# Shaping a nanobody against lumazine-binding protein

The target is lumazine-binding protein from Pseudomonadota: MAQAENAPSNPQVTSNKTVSKSTYVEDYQAITEVLNKYIEGCKQAKSSIMKSAFNEHATMYSVGADGKLAGGAIPILFEGIDKDFRPSPDAQAAITRIEIVGNAASARIDANAMSGIAFTDFFHLLKVEGKWTVVSKIFQTHPAP

The starting nanobody, numbered sequentially along its chain: QVQLQESGGGLVQPGGSLRLSCAASGFTSSFALIYWVRQAPEKGLEWVSTILLFNGNAYYKESVKGRFTVSRDNAKNTLYLQMNSLKPEDAAQYYCATTTKDDDGEPKDYRGQGTQVTVSS

Predicted complex (target, then binder):
Amino acid sequence: MAQAENAPSNPQVTSNKTVSKSTYVEDYQAITEVLNKYIEGCKQAKSSIMKSAFNEHATMYSVGADGKLAGGAIPILFEGIDKDFRPSPDAQAAITRIEIVGNAASARIDANAMSGIAFTDFFHLLKVEGKWTVVSKIFQTHPAP
Amino acid sequence: QVQLQESGGGLVQPGGSLRLSCAASGFTSSFALIYWVRQAPEKGLEWVSTILLFNGNAYYKESVKGRFTVSRDNAKNTLYLQMNSLKPEDAAQYYCATTTKDDDGEPKDYRGQGTQVTVSS
Repeated sequence: MAQAENAPSNPQVTSNKTVSKSTYVEDYQAITEVLNKYIEGCKQAKSSIMKSAFNEHATMYSVGADGKLAGGAIPILFEGIDKDFRPSPDAQAAITRIEIVGNAASARIDANAMSGIAFTDFFHLLKVEGKWTVVSKIFQTHPAP
Repeated sequence: QVQLQESGGGLVQPGGSLRLSCAASGFTSSFALIYWVRQAPEKGLEWVSTILLFNGNAYYKESVKGRFTVSRDNAKNTLYLQMNSLKPEDAAQYYCATTTKDDDGEPKDYRGQGTQVTVSS
């Protein structure tokens, strides 16, 4: 006997697939994969591992000891990773928060012993042409114990 | 090629102040870590401070914290170690140093010839 599930939902209430539970899980997993490229690029000190995680227009900023803004376009990070980071087998890093609303997300990464630095990163991500990408990084360095 | 040269050492009395300079060239990266290290007679090399060039944030050995300050002048490619309230135990040869990857991708250590700090009453 055929199942007759023929009552259409109100399109304004139920037609938007971007709010489905399965979409959230897929987005969460995709964002996690993007952020893991950044973490691994830091650990191996190779920007080639992390470049695809970042949008070409991405930026990175922090506030320095003089209270002034430091940073700019994301290639600064890639140059620093390649030139001044070293492989860090004892580094610990974790994605400690991910929050997703539609095609926008924020995330937090905490890292210790990453080339002698401890830091907290805040990321903003967008789903651009179907792919999650980092568009902003701001960070705080911490005293290393 | 990275090159580091220290200057500004000298003789001071206990409680005095001295400012060391590190002329640094050959850096192309904004994430370099530059260290001040020191070596006293009969002792090994001792870490004093680190500065991250990206934002100028600095970290200090506990025994110098509050007395020593690292800073930089980007226009002159120069780092400074301001040493206040100097103690006899601060007497040492002081070096600025960094580790960075060369064109073959392997980390290499660089430091200058050092500058002597003597503290005597």

All structures and binding effects here are computed rather than measured, so they could be mistaken.

## The hydrophobic contacts of CDR1 and CDR2

Trial 1. Would you expect F31N+L33F to help this binder engage the target?

Prediction: No, it should hinder engagement. In the parent sequence, our running best, binder Phe31 rests against target Met60, Gly80, Phe85 and Phe139, while binder Leu33 meets target Ile117. The variant cannot be placed reliably. A small, polar asparagine probably suits this greasy patch poorly, though the bulkier residue 33 may contribute.

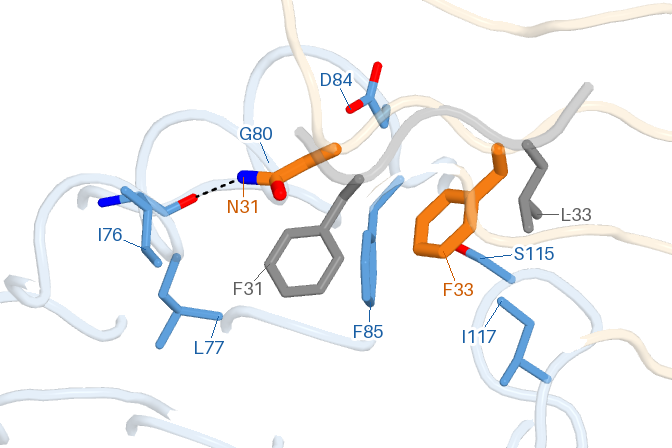
F31N+L33F near target Gly80, Phe85 and Ile117, with old side chains gray, new ones orange and target residues blue. In every panel, a dashed line is a polar contact in that particular model; some don't hold up in repeat predictions, and the text doesn't count them.

Trial 2. Could L33V+F54K give the binder a tighter hold?

Prediction: No, a looser hold is expected. Binder Phe54, in CDR2, lies against target Met60, Ala70, Gly71, Ile76 and Phe139. No dependable pose emerges, but lysine would bring a charge onto that nonpolar surface, and valine might fall short of target Ile117.

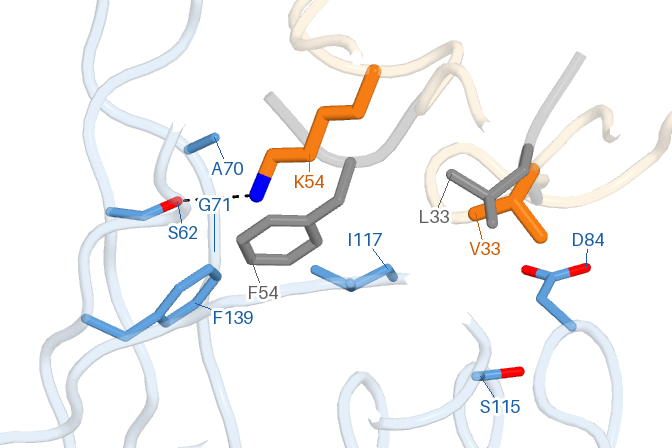
L33V+F54K beside target Ala70, Gly71, Ile117 and Phe139.

Trial 3. Is I34V+N55D a gain or a loss for binding?

Prediction: Seemingly a gain, and both mutations enter the parent sequence. Binder residue 34 has no lasting target contact before or after. Asp55 keeps Asn55's backbone hydrogen bond with target Ala65, but gives up the bond to Ser62 and the packing against Gly64. These contacts do not explain the improvement.

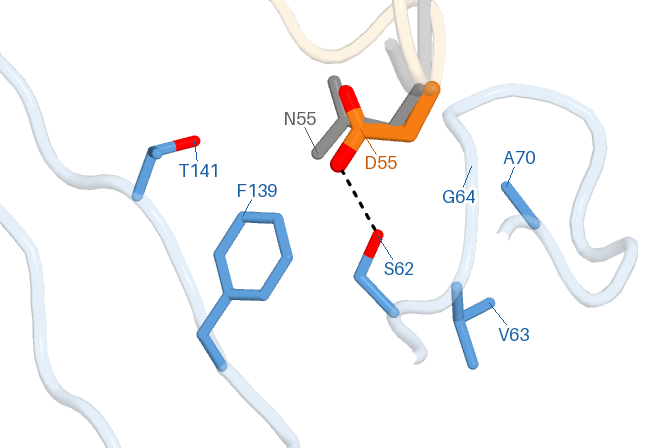
N55D among target Ser62, Gly64 and Thr141.

Trial 4. What does S29R+F31R mean for binding?

Prediction: Greatly reduced binding, with no trustworthy pose. Binder Ser29 normally sits against target Lys83 and hydrogen-bonds to Asp84. Arginine might seem a natural partner for that aspartate, but it may crowd the target helix, while the other arginine replaces Phe31's hydrophobic ring.

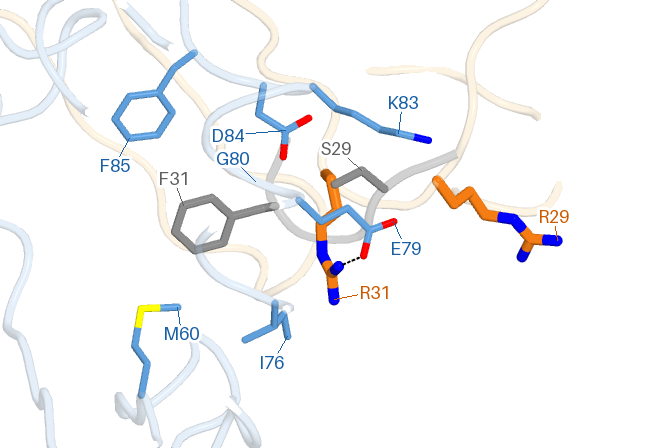
S29R+F31R beside target Gly80, Lys83, Asp84 and Phe85.

Trial 5. What is the call on F54S+G56Y: keep, cut or indifferent?

Prediction: Cut; modelled binding worsens sharply, and the variant's placement is uncertain. Serine is probably too small and polar to cover Phe54's patch around target Met60 and Ile76. Binder Gly56 only grazes target Ala65, and tyrosine there brings no rescue.

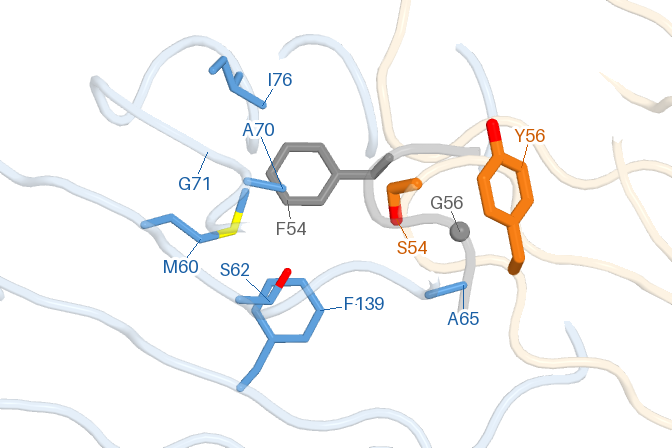
F54S+G56Y with target Met60, Ala65, Ile76 and Phe139.

Trial 6. Should L33Y+T50M help the binder engage?

Prediction: No, engagement should suffer. Binder Leu33 leans on target Ile117, which binder Thr50 just brushes. Enlarging both side chains could overcrowd this spot, although without a reliable pose that remains a guess.

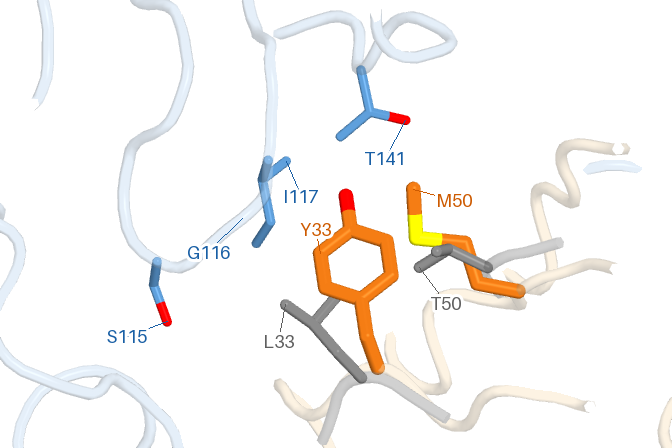
L33Y+T50M near target Ser115, Ile117 and Thr141.

Trial 7. Might F31N+D55N tighten the binder's hold?

Prediction: No, a much looser hold is expected, and no convincing pose appears. The binder gives up the ring that meets target Met60, Gly80 and Phe85, and residue 55 reverts to asparagine. As in trial 1, lost hydrophobic packing is a plausible cause, but the reversion may share the blame.

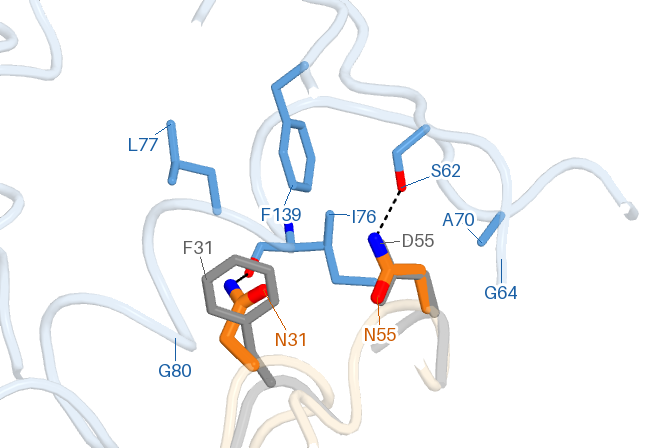
F31N+D55N near target Ser62, Gly64, Leu77 and Gly80.

Trial 8. Would you count L33M+L52F as a gain or a loss?

Prediction: Apparently a gain, so both join the parent sequence. Where binder Leu33 touches target Ile117, Met33 reaches Phe85 and Ser115. Binder Leu52 only skims target Phe139 and Thr141, whereas Phe52 settles against Ile117 and Thr141. Binder Phe31 also picks up target Leu77. The flexible methionine and the new ring seem to cover this largely nonpolar surface more fully together.

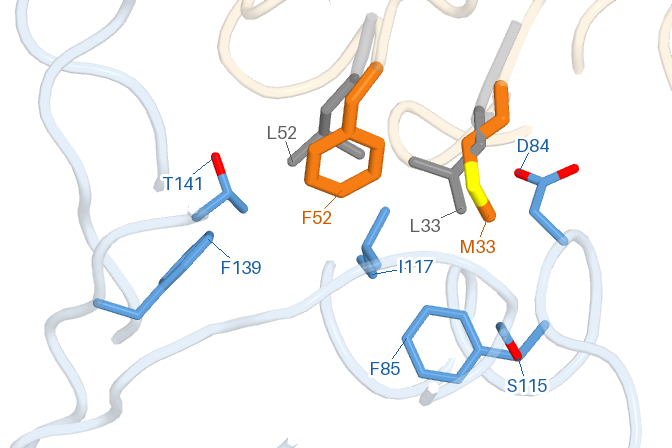
L33M+L52F with target Phe85, Ser115, Ile117 and Thr141.

## The CDR2 turn and the CDR1 edge

Trial 9. How would you sum up the effect of G56Q+N57Y?

Prediction: Enhanced binding, and the pair is carried forward. Binder Gln56 hydrogen-bonds to target Asp66, using a side chain that glycine lacks. Tyr57 trades Asn57's hydrogen bond to target Thr141 for one to Gln140, and lies across Gly64, Ala65, Thr141 and Pro143. These additions presumably outweigh the contacts that binder Thr28, Phe52 and Tyr59 lose with target Lys83, Thr141 and His142, respectively.

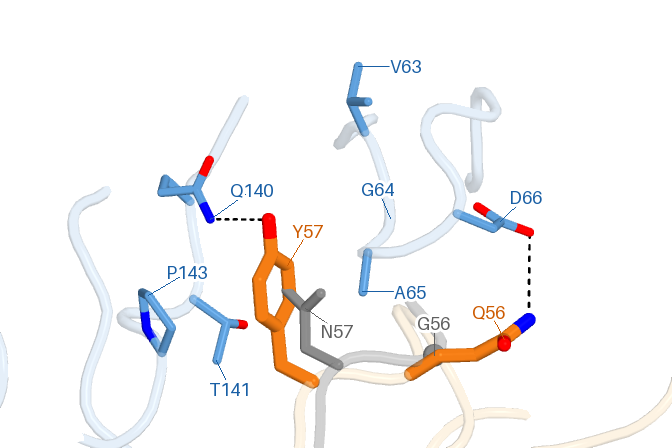
G56Q+N57Y among target Ala65, Asp66, Gln140 and Pro143.

Trial 10. Keep, cut or indifferent: where does S29T+F31L fall?

Prediction: Cut; computed binding worsens. Binder Thr29 preserves serine's contacts, including the hydrogen bond to target Asp84, and adds Gly80. Binder Leu31 still meets target Leu77, Gly80 and Phe85 but loses Met60 and Asp84. This suggests that position 31 needs phenylalanine's reach as well as its hydrophobicity.

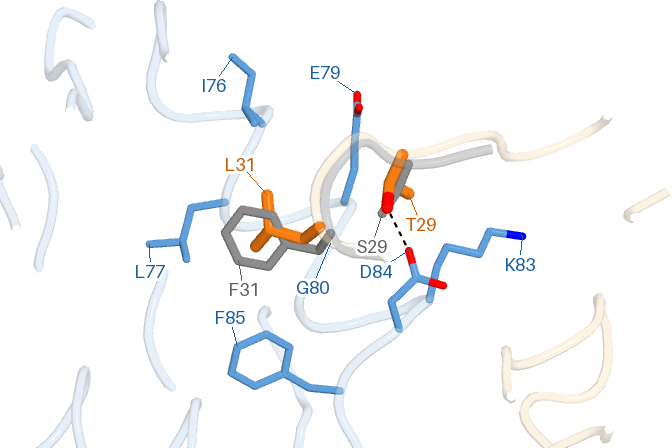
S29T+F31L beside target Leu77, Gly80, Asp84 and Phe85.

Trial 11. Would you expect S29K+Y59M to aid engagement?

Prediction: No, it should hinder engagement severely. Binder Lys29 loses serine's contacts with target Glu79, Lys83 and Asp84. Binder Tyr59 touches target Ile117 and Ala144 and hydrogen-bonds to the His142 backbone, while Met59 meets only Pro143. CDR1 contacts shift too: Ser30 and the Phe31 backbone gain bonds to target Asp84, but Phe31 stops packing there and Met33 leaves target Phe85. Either lost hydroxyl could matter.

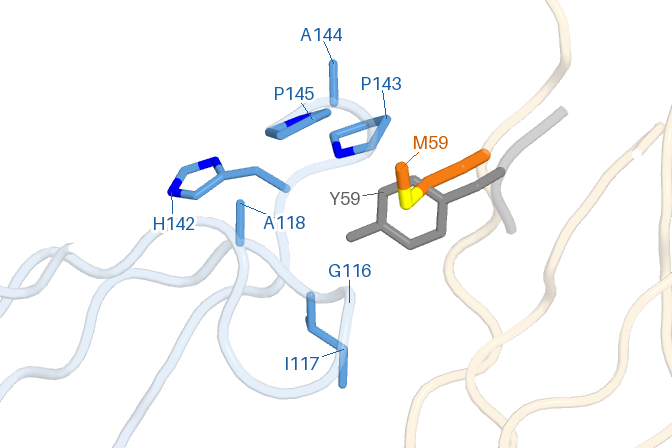
Y59M near target Ile117, His142, Pro143 and Ala144.

## The polar contacts of CDR2 and CDR3

Trial 12. Could Y57N+T100S strengthen the hold?

Prediction: No, the modelled hold loosens. In CDR3, Ser100 retains threonine's hydrogen bonds to target Asp84 and the Lys83 backbone. Binder Asn57 bonds to target Thr141 but lacks tyrosine's broad packing and its link to Gln140, and binder Gln56 lets go of target Asp66. Position 57 looks the likelier cause, even though binder Phe52 and Tyr59 regain some packing.

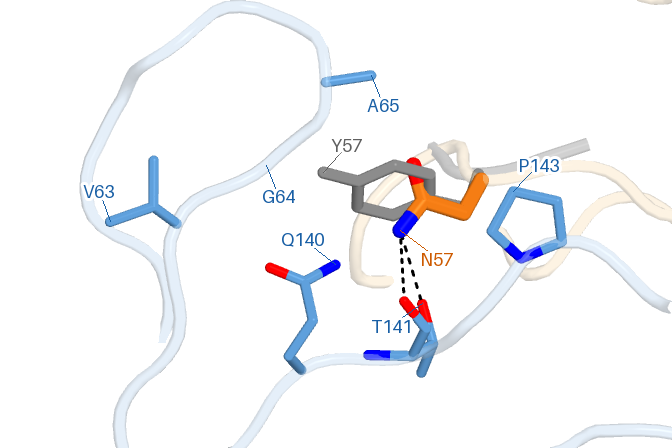
Y57N beside target Gly64, Gln140, Thr141 and Pro143.

Trial 13. Does D55K+K101W amount to a gain or a loss?

Prediction: Seemingly a heavy loss, with no credible pose. In the parent sequence, Asp55 hydrogen-bonds to target Ala65 and Thr141, and Lys101 to the backbones of target Ala45 and Lys83. Reversing the charge at 55 or putting a bulky indole at 101 could upset these polar contacts.

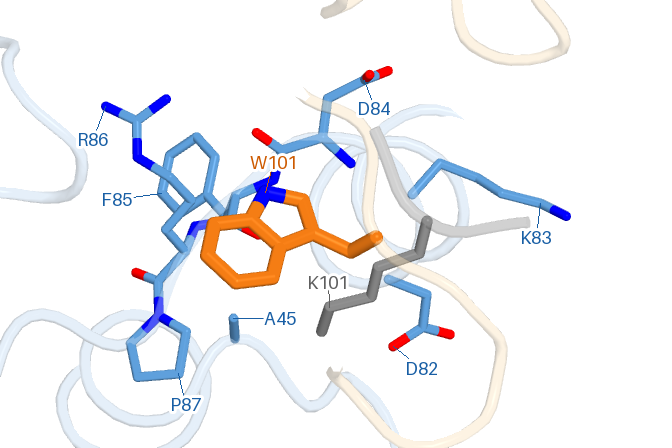
K101W, laid onto the parent's pose, near target Ala45, Asp82 and Lys83.

Trial 14. What is the binding consequence of D55N+Y57N?

Prediction: Much weaker binding. Binder Asn55 keeps aspartate's hydrogen bonds, while Asn57 exchanges the ring's contacts for bonding to target Thr141. Binder Met33, Gln56 and Tyr59 lose target Phe85, Asp66 and Ile117, respectively. The drop exceeds that of trial 12, which shares Y57N, hinting that Asp55's charge matters in a way its own contacts do not show.

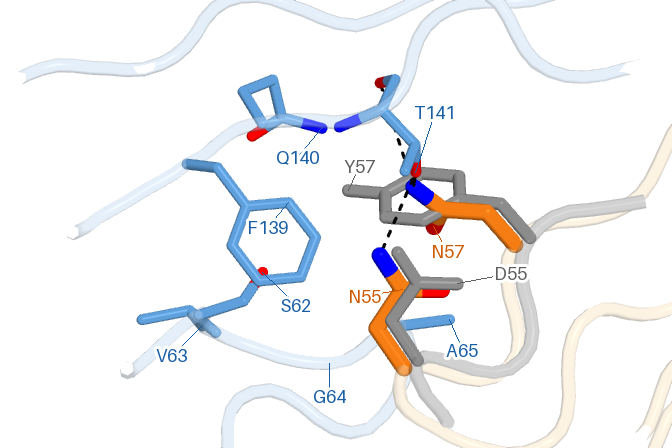
D55N+Y57N among target Ser62, Ala65, Gln140 and Thr141.

Trial 15. Is D55H+T100Y one to keep, cut or shrug at?

Prediction: Cut; expected binding falls steeply. Binder His55 retains the hydrogen bonds and adds packing against target Phe139 and Thr141, but its neighbors suffer: Gln56 loses target Asp66, and Tyr57 loses Gln140 and Thr141. Binder Tyr100 touches target Lys83 and Asp84 without threonine's hydrogen bonds. Extra bulk seems a poor trade, despite new contacts from binder Tyr59 and Lys101.

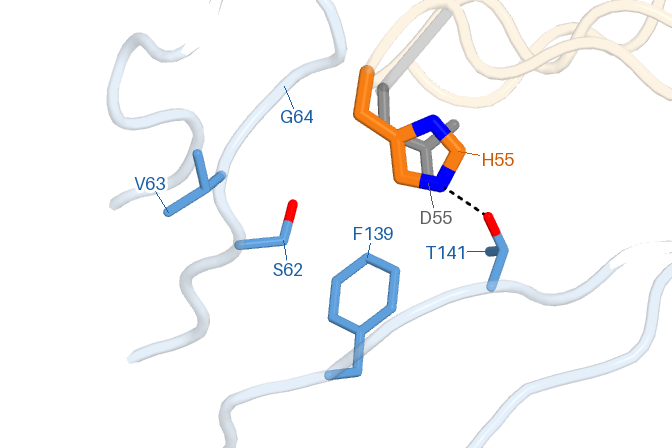
D55H with target Ser62, Phe139 and Thr141.

## The aromatic side chains across the interface

Trial 16. Would F31L+A58Y help the binder engage?

Prediction: No, it should be a major hindrance. Leucine again replaces the binder ring that spans target Met60, Leu77 and Phe85, and binder Ala58, in glancing contact with target Ala144, becomes much larger. Tyrosine may add a steric penalty to thinner packing, but the pose is too uncertain to tell.

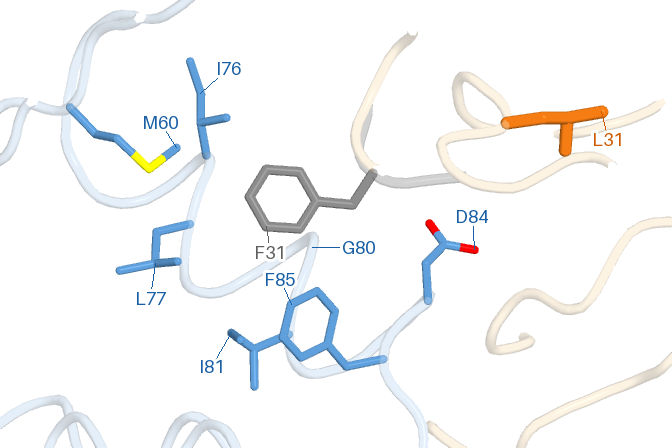
F31L, laid onto the parent's pose, among target Met60, Leu77 and Phe85.

Trial 17. Can Y57N+T100R give a firmer grip?

Prediction: No, a weaker grip is expected. Binder Arg100 forms a salt bridge with target Asp84 in place of threonine's bonds to Asp84 and the Lys83 backbone. Binder Asn57 again holds only target Thr141, and Gln56 loses target Asp66. The new charge pair, with added contacts from binder Phe52 and Tyr59, apparently cannot compensate.

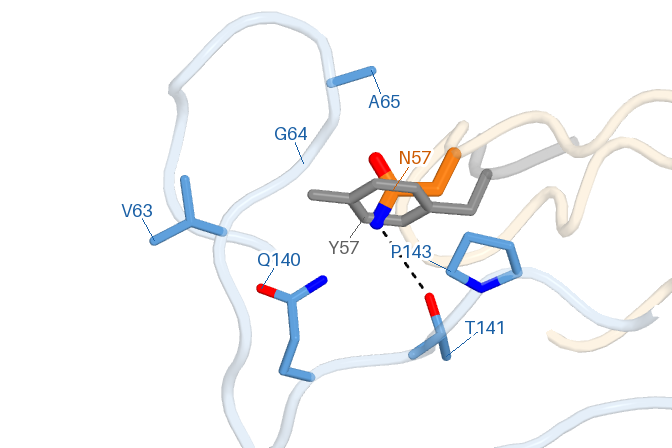
Y57N near target Ala65, Gln140, Thr141 and Pro143.

Trial 18. In your view, is F31Y+F54Y a gain or a loss?

Prediction: Seemingly a large loss. Binder Tyr31 loses target Phe85. Binder Tyr54 gains hydrogen bonds to the backbones of target Ala70 and Gly71 but leaves Met60 and Ile76. Nearby, binder Gln56 and Tyr57 shed contacts while Phe52 and Tyr59 gain some. The added hydroxyls probably fit these hydrophobic sites poorly and displace the rings.

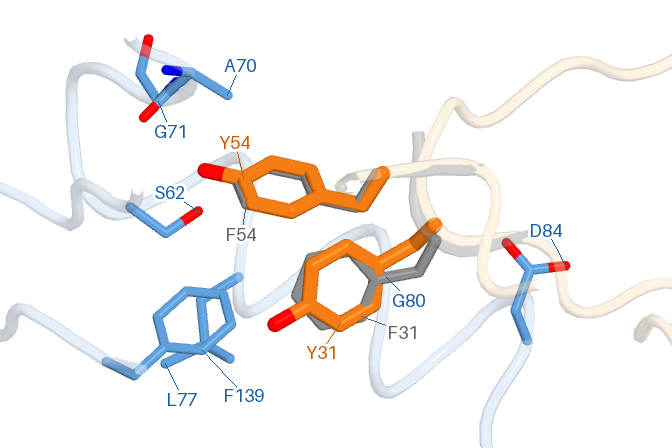
F31Y+F54Y with target Ala70, Gly71, Leu77 and Phe139.

## What this target wants from a binder

The best design comes from trial 9, carries L33M+I34V+L52F+N55D+G56Q+N57Y, and is predicted to bind far better than the start, with moderate confidence in its modelled interface.

Its sequence: QVQLQESGGGLVQPGGSLRLSCAASGFTSSFAMVYWVRQAPEKGLEWVSTIFLFDQYAYYKESVKGRFTVSRDNAKNTLYLQMNSLKPEDAAQYYCATTTKDDDGEPKDYRGQGTQVTVSS

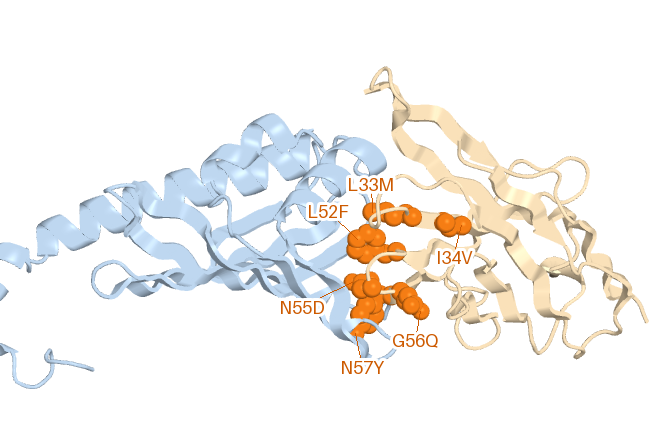
The final complex, with the target pale blue, the binder pale orange and side chains that differ from the start as orange spheres.

Because mutations come in pairs, each position's preference is an inference. The predictions favor phenylalanine at binder positions 31 and 54, against the hydrophobic surface around target Met60, with flexible Met33 and aromatic Phe52 covering target Ile117.

Along CDR2, they favor an acidic Asp55, a Gln56 that reaches target Asp66, and tyrosines at 57 and 59 that both pack and hydrogen-bond along target Gln140 to Ala144. Around target Lys83 and Asp84, they favor small hydroxyl side chains, binder Ser29 and Thr100, supported by Lys101.

They disfavor polar or charged replacements at binder positions 31 and 54, even tyrosine, as well as leucine at 31, aromatic rings at 33, long basic residues at 29, bulk at 100 and a return to asparagine at 55 or 57. A new hydrogen bond or salt bridge is not expected to help much if the aromatic packing is lost along the way.